Researcher: The target is the quinol monooxygenase YgiN from Actinomycetes, with this sequence: MSVFVRARFEPLAGRRDDFVALARALTARAADEPGTLTYRWFGPDRGGYLVIEQYADSAAALAHNARCADLLAEVPRTATMVTAELYGPLGHDLLTWASAHPQVTTYPDLALVPSGSAAADPGPDDGAGQQ

The starting binder is this nanobody: EVKLVESGGGLVQPGGSLRLSCAASGFTFSDYTMAWYRQTPGKQRDLVADIFRVGLAFYGDSVKGRFTISRDNTKNTVYLQMNSLKPEDTAVYYCTATRSDSETFKLLEESWGQGTQVTVSS

The predicted pose of the binder on its target:
């Protein structure tokens, strides 16, 4: 089941174009990741930028982070991550990461669908390969 | 221990060129962002250029098109080629090495060299 991320970044003074170049590089990497279903940047708004991410599952989100670690490590030289929100079945490793970060909020799935329903429920879990 | 040693500074006429070098030791060089800052007396240090681990390079507005930063991971060295030098480029130039946390998006470590003087005579 999909994991969703929404994060807001505010560029450091004089580094806005450099941050946008990093965002472009991250987007190019995400385009080659079969488990990354959506990876889009929005803005500017009040000097900040938003990213909306969707992963096939929690493992795909971790794979993106590992594959892009060298680019992600450079973000703090260009911008501050002001907030982040993680949605869905996050798994242990993402929950542990989130609990270590005060600007991060998690929203697990609301348990509205009874477990044990037949495969008649079409979910968003159609697997890798869309991007 | 992180150690950064700058060299290549000196006196040069306007329009001249210099190449600064920064030799690094005590860390895995390829894991760090390398940068050059400069400072004139009584002013804050200004970012001149940085070069990311992935090879992306960025420049301050006043040096774009005149200066080029590069890195050689086999020699653990970062360079600053300075062309078309102006009296306004006179400063102490510092090499820096920065590591940051991709998980928290915070700077973890920033190390500075002792600096090398560049003087552009009028």
């Amino acid at each position: 089941m999909s994991v969703f991320v929404r994060a807001r970044f505010e560029p450091l003074a004089g580094r806005r174009d450099d941050f946008v170049a990093l965002a472009r590089a991250l987007t190019a990497r995400a385009a080659d990741e079969p488990g990354t279903l959506t990876y889009r940047w929005f803005g500017p708004d009040r000097g900040g930028y938003l990213v909306i991410e969707q992963y096939a599952d929690s493992a795909a989100a971790l794979a993106h982070n590992a594959r892009c670690a060298d680019l992600l490590a450079e973000v703090p030289r260009t911008a501050t991550m002001v907030t982040a929100e993680l949605y869905g079945p996050l798994g242990h490793d993402l929950l542990t990461w989130a609990s270590a970060h005060p600007q991060v909020t998690t929203y697990p799935d609301l348990a509205l669908v009874p477990s044990g329903s037949a495969a008649a429920d079409p979910g968003p879990d159609d697997g890798a390969g869309q991007q | 221990e992180v150690k950064l040693v700058e060299s290549g500074g000196g006196l040069v006429q306007p329009g001249g060129s210099l190449r600064l070098s920064c030799a690094a030791s005590g860390f895995t060089f390829s894991d760090y962002t390398m940068a050059w800052y400069r400072q004139t007396p009584g002013k804050q240090r200004d970012l001149v250029a940085d070069i990311f681990r992935v090879g992306l390079a960025f420049y301050g507005d006043s040096v774009k098109g005149r200066f080029t930063i590069s890195r050689d991971n086999t020699k653990n060295t970062v360079y600053l080629q300075m062309n078309s030098l102006k009296p306004e480029d006179t400063a102490v130039y510092y090499c820096t090495a920065t590591r940051s946390d991709s998980e928290t998006f915070k700077l973890l470590e920033e190390s500075w060299g002792q600096g090398t003087q560049v003087t552009v005579s009028s």

Modeller: The structures and binding effects are plausible, but all are computed rather than measured.

Researcher: Might the variant with S to L at binder position 102 be expected to bind the target more poorly?

Modeller: Yes, much poorer binding is expected. Serine 102, in the binder's CDR3 loop, rests against the target's helical residues L72 and A73. With leucine, the binder has no reliable placement on the target. The larger, branched side chain may not fit so close to the helix.

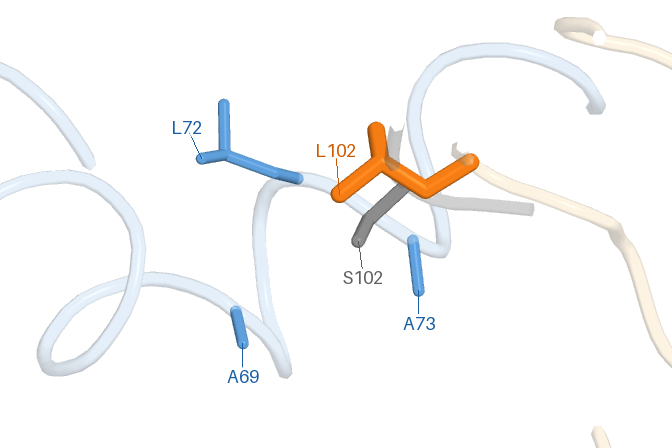
S to L at position 102, with the old side chain in gray, the new one in orange and target residues A69, L72 and A73 in blue. These views use one predicted model apiece and draw its polar contacts as dashes; the description keeps to bonds found in a majority of the models.

Researcher: Is predicted binding gained or reduced with S to R at position 102?

Modeller: Greatly reduced. Serine's fit against target L72 and A73 gives way to an uncertain binding arrangement. Arginine is long and charged, which probably suits these nonpolar neighbours poorly. The starting design remains the template on which candidates are built.

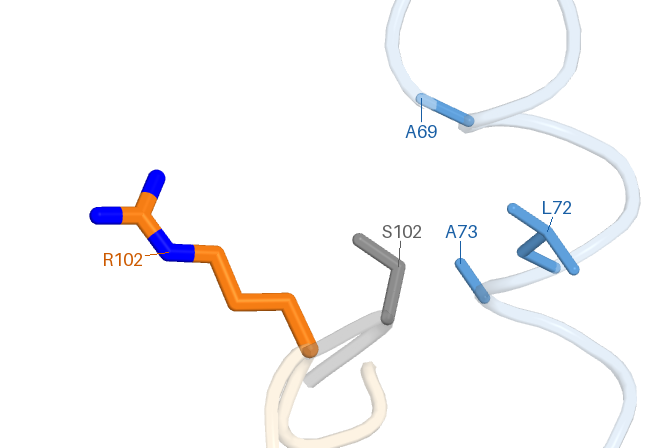
S to R at position 102, laid onto the earlier design's pose beside target A69, L72 and A73.

Researcher: Would you expect T to I at position 98 to help this binder engage the target?

Modeller: Yes, it should help a great deal, and this candidate becomes the template. The CDR3 threonine hydrogen-bonds to target R77, whereas isoleucine only grazes it. Binder L47 also loses its contact with target R15, and the hydrogen bonds from binder S100 and E103 to target A73 and W97, respectively, disappear. These losses don't explain the gain. Isoleucine might support the base of the loop better, but that is conjecture.

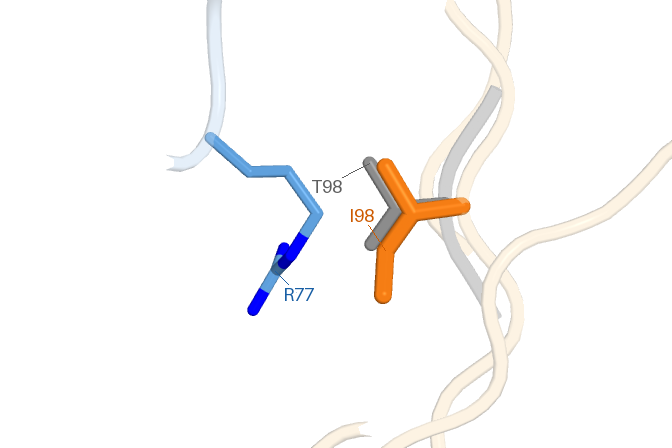
T to I at position 98, beside target R77.

Researcher: If R to K at position 53 were made, would you call the result a stronger or weaker binder?

Modeller: Much weaker than the new template, by prediction. Both residues at this CDR2 position lie against target D70 and make a backbone hydrogen bond to target E74. Elsewhere, binder F52 loses its packing against target R77, and binder E103 trades packing against target W97 for a backbone hydrogen bond. Keeping the positive charge is apparently not enough, though the contacts at position 53 don't show why.

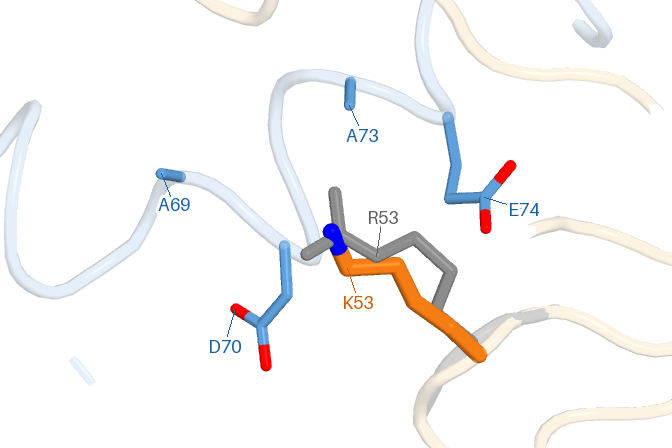
R to K at position 53, near target A69, D70, A73 and E74.

Researcher: Might the candidate with S to M at position 102 be expected to bind more poorly?

Modeller: Yes, far poorer binding is expected. In this template, the serine nestles against target A69 as well as L72 and A73. Methionine yields no convincing complex, which suggests that even a flexible side chain can be too long here.

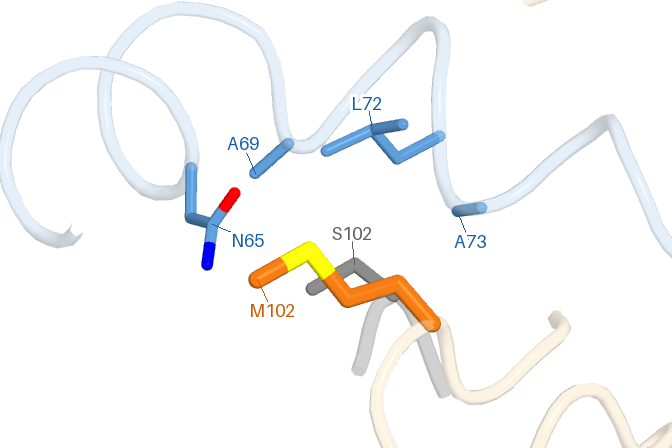
S to M at position 102, with target N65, A69, L72 and A73.

Researcher: Is binding gained or reduced with S to A at position 102?

Modeller: Sharply reduced, in the prediction. Alanine still meets target L72 and A73 but no longer A69. Binder L47 regains contact with target R15, and binder E103 exchanges packing for a backbone hydrogen bond at target W97. Bulk cannot be the problem with alanine, so serine's hydroxyl may matter to the fit or the loop's shape.

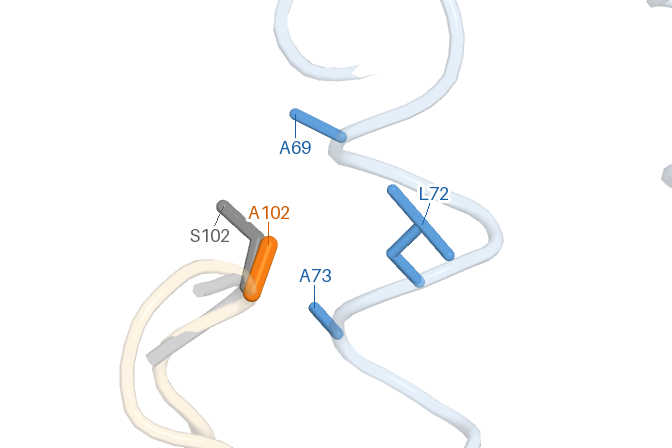
S to A at position 102, beside target A69, L72 and A73.

Researcher: Would you expect L to M at position 56 to help the binder engage the target?

Modeller: Yes, it should help. Leucine in CDR2 only brushes target A25, while methionine settles against A21, L22 and A25 along that helix. Its unbranched, flexible chain seems better able to reach this nonpolar patch. Binder T33 stops packing against target R77, but the balance is favorable, and the template now carries both I98 and M56.

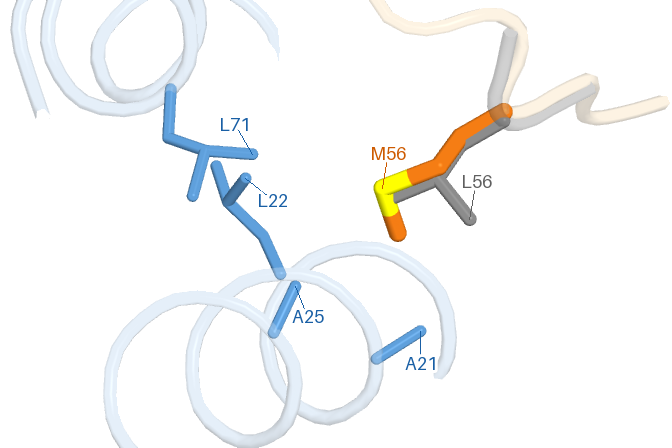
L to M at position 56, with target A21, L22, A25 and L71.

Researcher: If F to G at position 105 were made, would you call the result stronger or weaker?

Modeller: Much weaker, as modelled. The CDR3 phenylalanine sits against a hydrophobic cluster of target L72, V75, P76 and M81. Glycine has no side chain and keeps only a glancing contact with P76. Binder F52, I98 and S102 also lose packing against target T78, R77 and L72, respectively, so the ring probably anchors the wider interface.

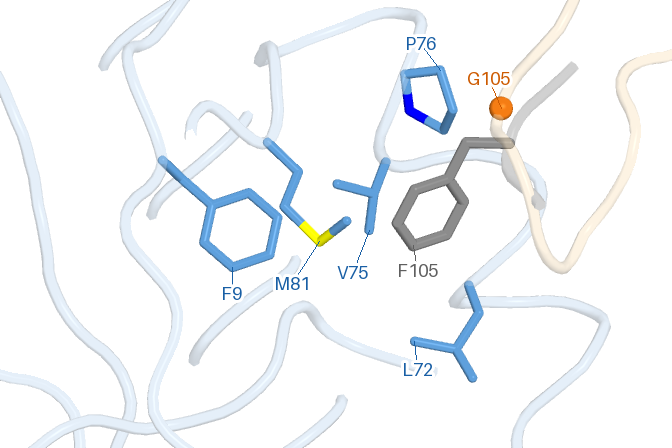
F to G at position 105, among target F9, L72, V75, P76 and M81.

Researcher: On the template that now has M56, might S to A at position 102 be expected to give poorer binding?

Modeller: Yes, poorer binding is expected, although the drop is less severe than before. This time alanine keeps serine's contacts with target A69, L72 and A73, while binder T104 loses its contact with target H101. That fits a role for the hydroxyl in shaping the loop, without proving it.

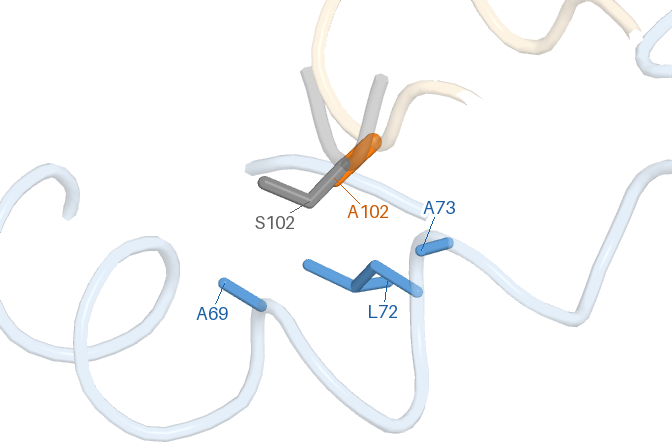
S to A at position 102, shown with target A69, L72 and A73.

Researcher: Is predicted binding gained or reduced with E to Y at position 103?

Modeller: Reduced. The CDR3 glutamate lies against target W97 and, in this template, makes a backbone hydrogen bond to it. Tyrosine keeps both interactions and adds a backbone hydrogen bond to target H101, while binder T104 stops packing against that histidine. The exchange doesn't clearly explain the decline, but it shows that an added hydrogen bond need not improve a design.

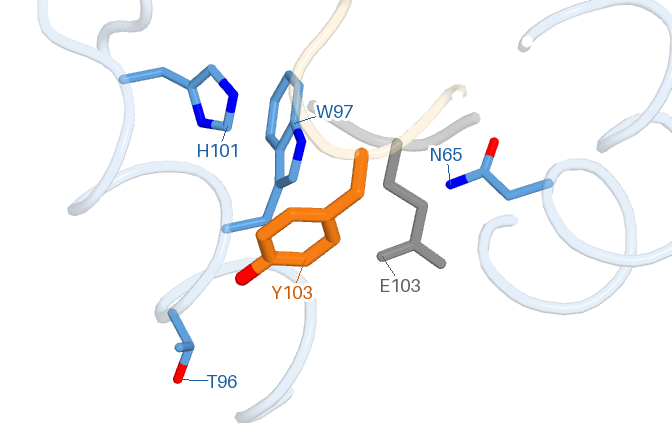
E to Y at position 103, near target N65, T96, W97 and H101.

Researcher: Would you expect R to Y at position 53 to help the binder engage the target?

Modeller: No, it should hinder engagement severely. Arginine sits by the target's acidic D70 and E74, and with tyrosine the binder finds no dependable position. A rigid, neutral ring may match that surface poorly. Taken with the lysine result, this suggests that arginine's reach or its broad guanidinium group matters.

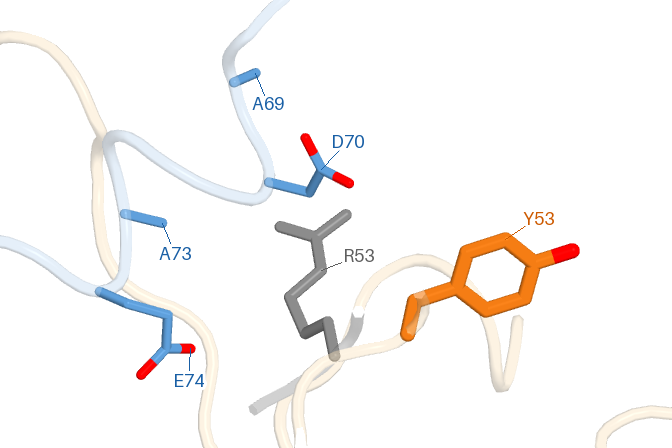
R to Y at position 53, beside target A69, D70, A73 and E74.

Researcher: If K to I at position 106 were made, would you call the result a stronger or weaker binder?

Modeller: Neither; predicted binding is comparable to before. Neither lysine nor isoleucine makes a lasting contact with the target from this CDR3 position, which probably explains why so different a side chain is tolerated. The template keeps K106.

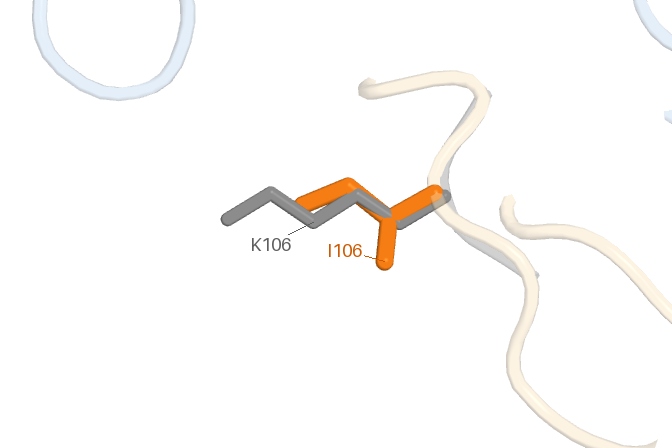
K to I at position 106, with no target residue close enough to be drawn.

Researcher: Might the variant with T to E at position 33 be expected to bind more poorly?

Modeller: Yes, much poorer binding is expected. Threonine in CDR1 hydrogen-bonds to target E74, and the glutamate candidate cannot be placed on the target with any certainty. The mutation removes a hydrogen-bond donor and would put a negative charge near another, so repulsion is a likely cause.

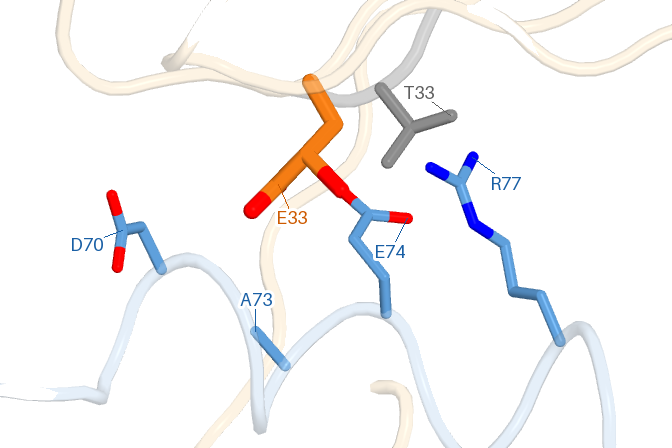
T to E at position 33, with target D70, A73, E74 and R77.

Researcher: Is binding gained or reduced with S to A at position 100?

Modeller: It is predicted to be reduced. Serine and alanine both just skim target A73 and P76 from CDR3. Elsewhere, binder T33 gains packing against target R77, and binder F52 loses it against target T78. The local contacts offer no explanation, so the effect of losing the hydroxyl may be indirect.

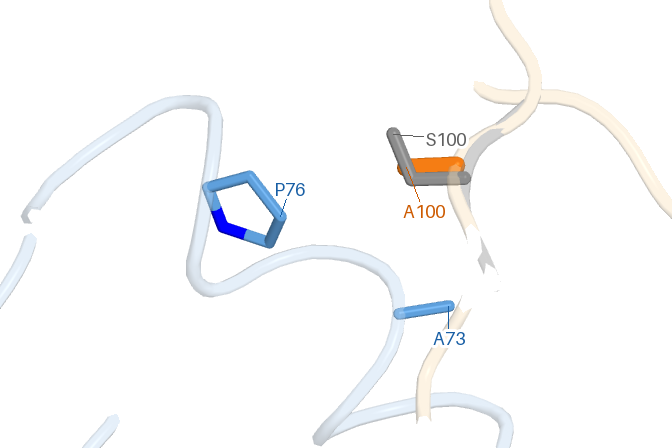
S to A at position 100, near target A73 and P76.

Researcher: Would you expect S to F at position 102 to help engagement?

Modeller: No, it should hinder it greatly. Serine meets target A69, L72 and A73, but phenylalanine keeps only L72. Binder S100 gains packing against target P76, while binder F52, T104 and F105 lose theirs against target R77, H101 and L72, respectively. The ring appears to push neighbouring parts of the interface out of place.

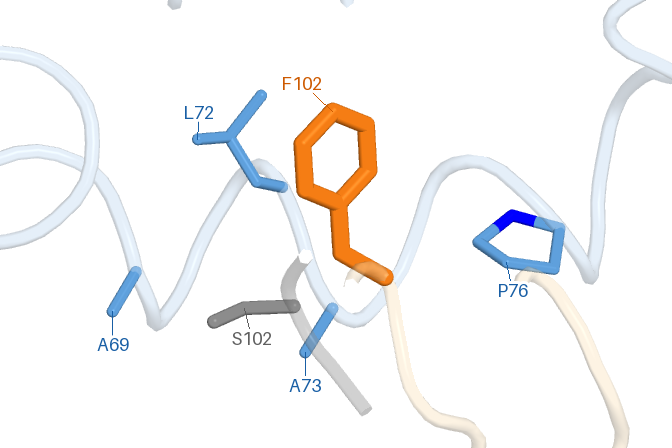
S to F at position 102, beside target A69, L72, A73 and P76.

Researcher: If F to M at position 58 were made, would you call the result stronger or weaker?

Modeller: Weaker, by prediction. The CDR2 phenylalanine covers target D18 and A21, while methionine retains only D18. A broad, flat ring probably spans this turn of the helix better than a narrow chain does.

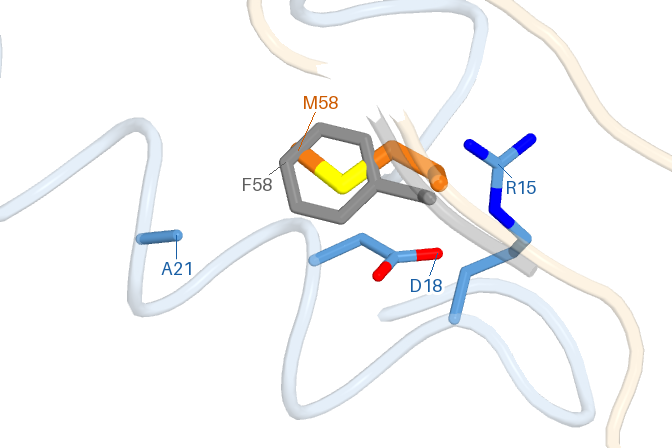
F to M at position 58, with target R15, D18 and A21.

Researcher: Might the candidate with M to F at position 56 be expected to bind more poorly?

Modeller: Yes, far poorer binding is expected. Methionine lies along target A21, L22 and A25, whereas phenylalanine leaves the binder's placement unresolved. Since leucine also does less well than methionine, shape and flexibility seem to matter here beyond being hydrophobic.

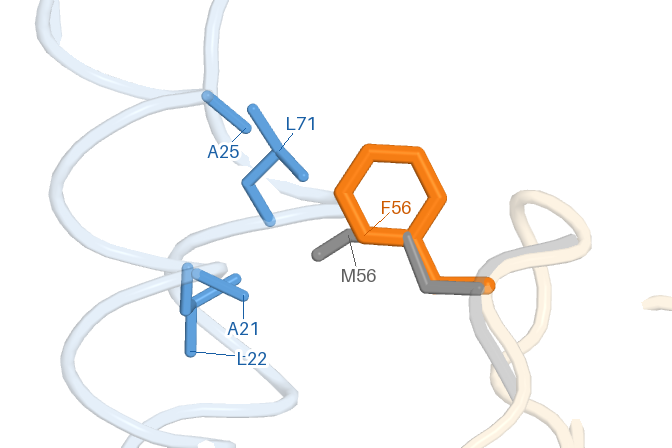
M to F at position 56, near target A21, L22, A25 and L71.

Researcher: Which design comes out best overall?

Modeller: The template carrying T to I at position 98 and L to M at position 56. It is predicted to bind far better than the starting design, and its interface is modelled with confidence. Its sequence is: EVKLVESGGGLVQPGGSLRLSCAASGFTFSDYTMAWYRQTPGKQRDLVADIFRVGMAFYGDSVKGRFTISRDNTKNTVYLQMNSLKPEDTAVYYCTAIRSDSETFKLLEESWGQGTQVTVSS

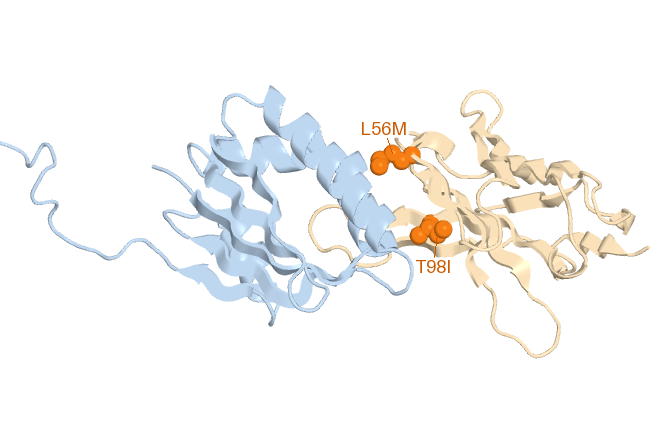
The whole final complex, with the target in pale blue, the binder in pale orange and the side chains that differ from the start as orange spheres.

Researcher: What does this target want from a binder?

Modeller: The predictions favor well-fitted nonpolar side chains against the target's helices. On the binder, that means F105 on the cluster of target L72, V75, P76 and M81, flexible M56 along target A21, L22 and A25, and aromatic F58 beside it. They also favor isoleucine over threonine at position 98, which in the final complex rests against target R77.

Around the target's acidic D70 and E74, they favor binder R53 and the hydrogen-bonding T33. In CDR3, small polar serines are preferred at positions 100 and 102, and S102 outperforms every replacement tried.

Other modelled contacts are untested by mutation. Binder D50 forms salt bridges with target R15 and R77, and binder Y37 hydrogen-bonds to that same R77. Binder F52 lies against target L22, E74, R77 and T78, and binder V54 against target D70 and L71.

The predictions argue most strongly against bulk at binder position 102, glutamate at 33, phenylalanine at 56, glycine at 105, and lysine or tyrosine at 53. They also disfavor alanine at 100 or 102, tyrosine at 103 and methionine at 58.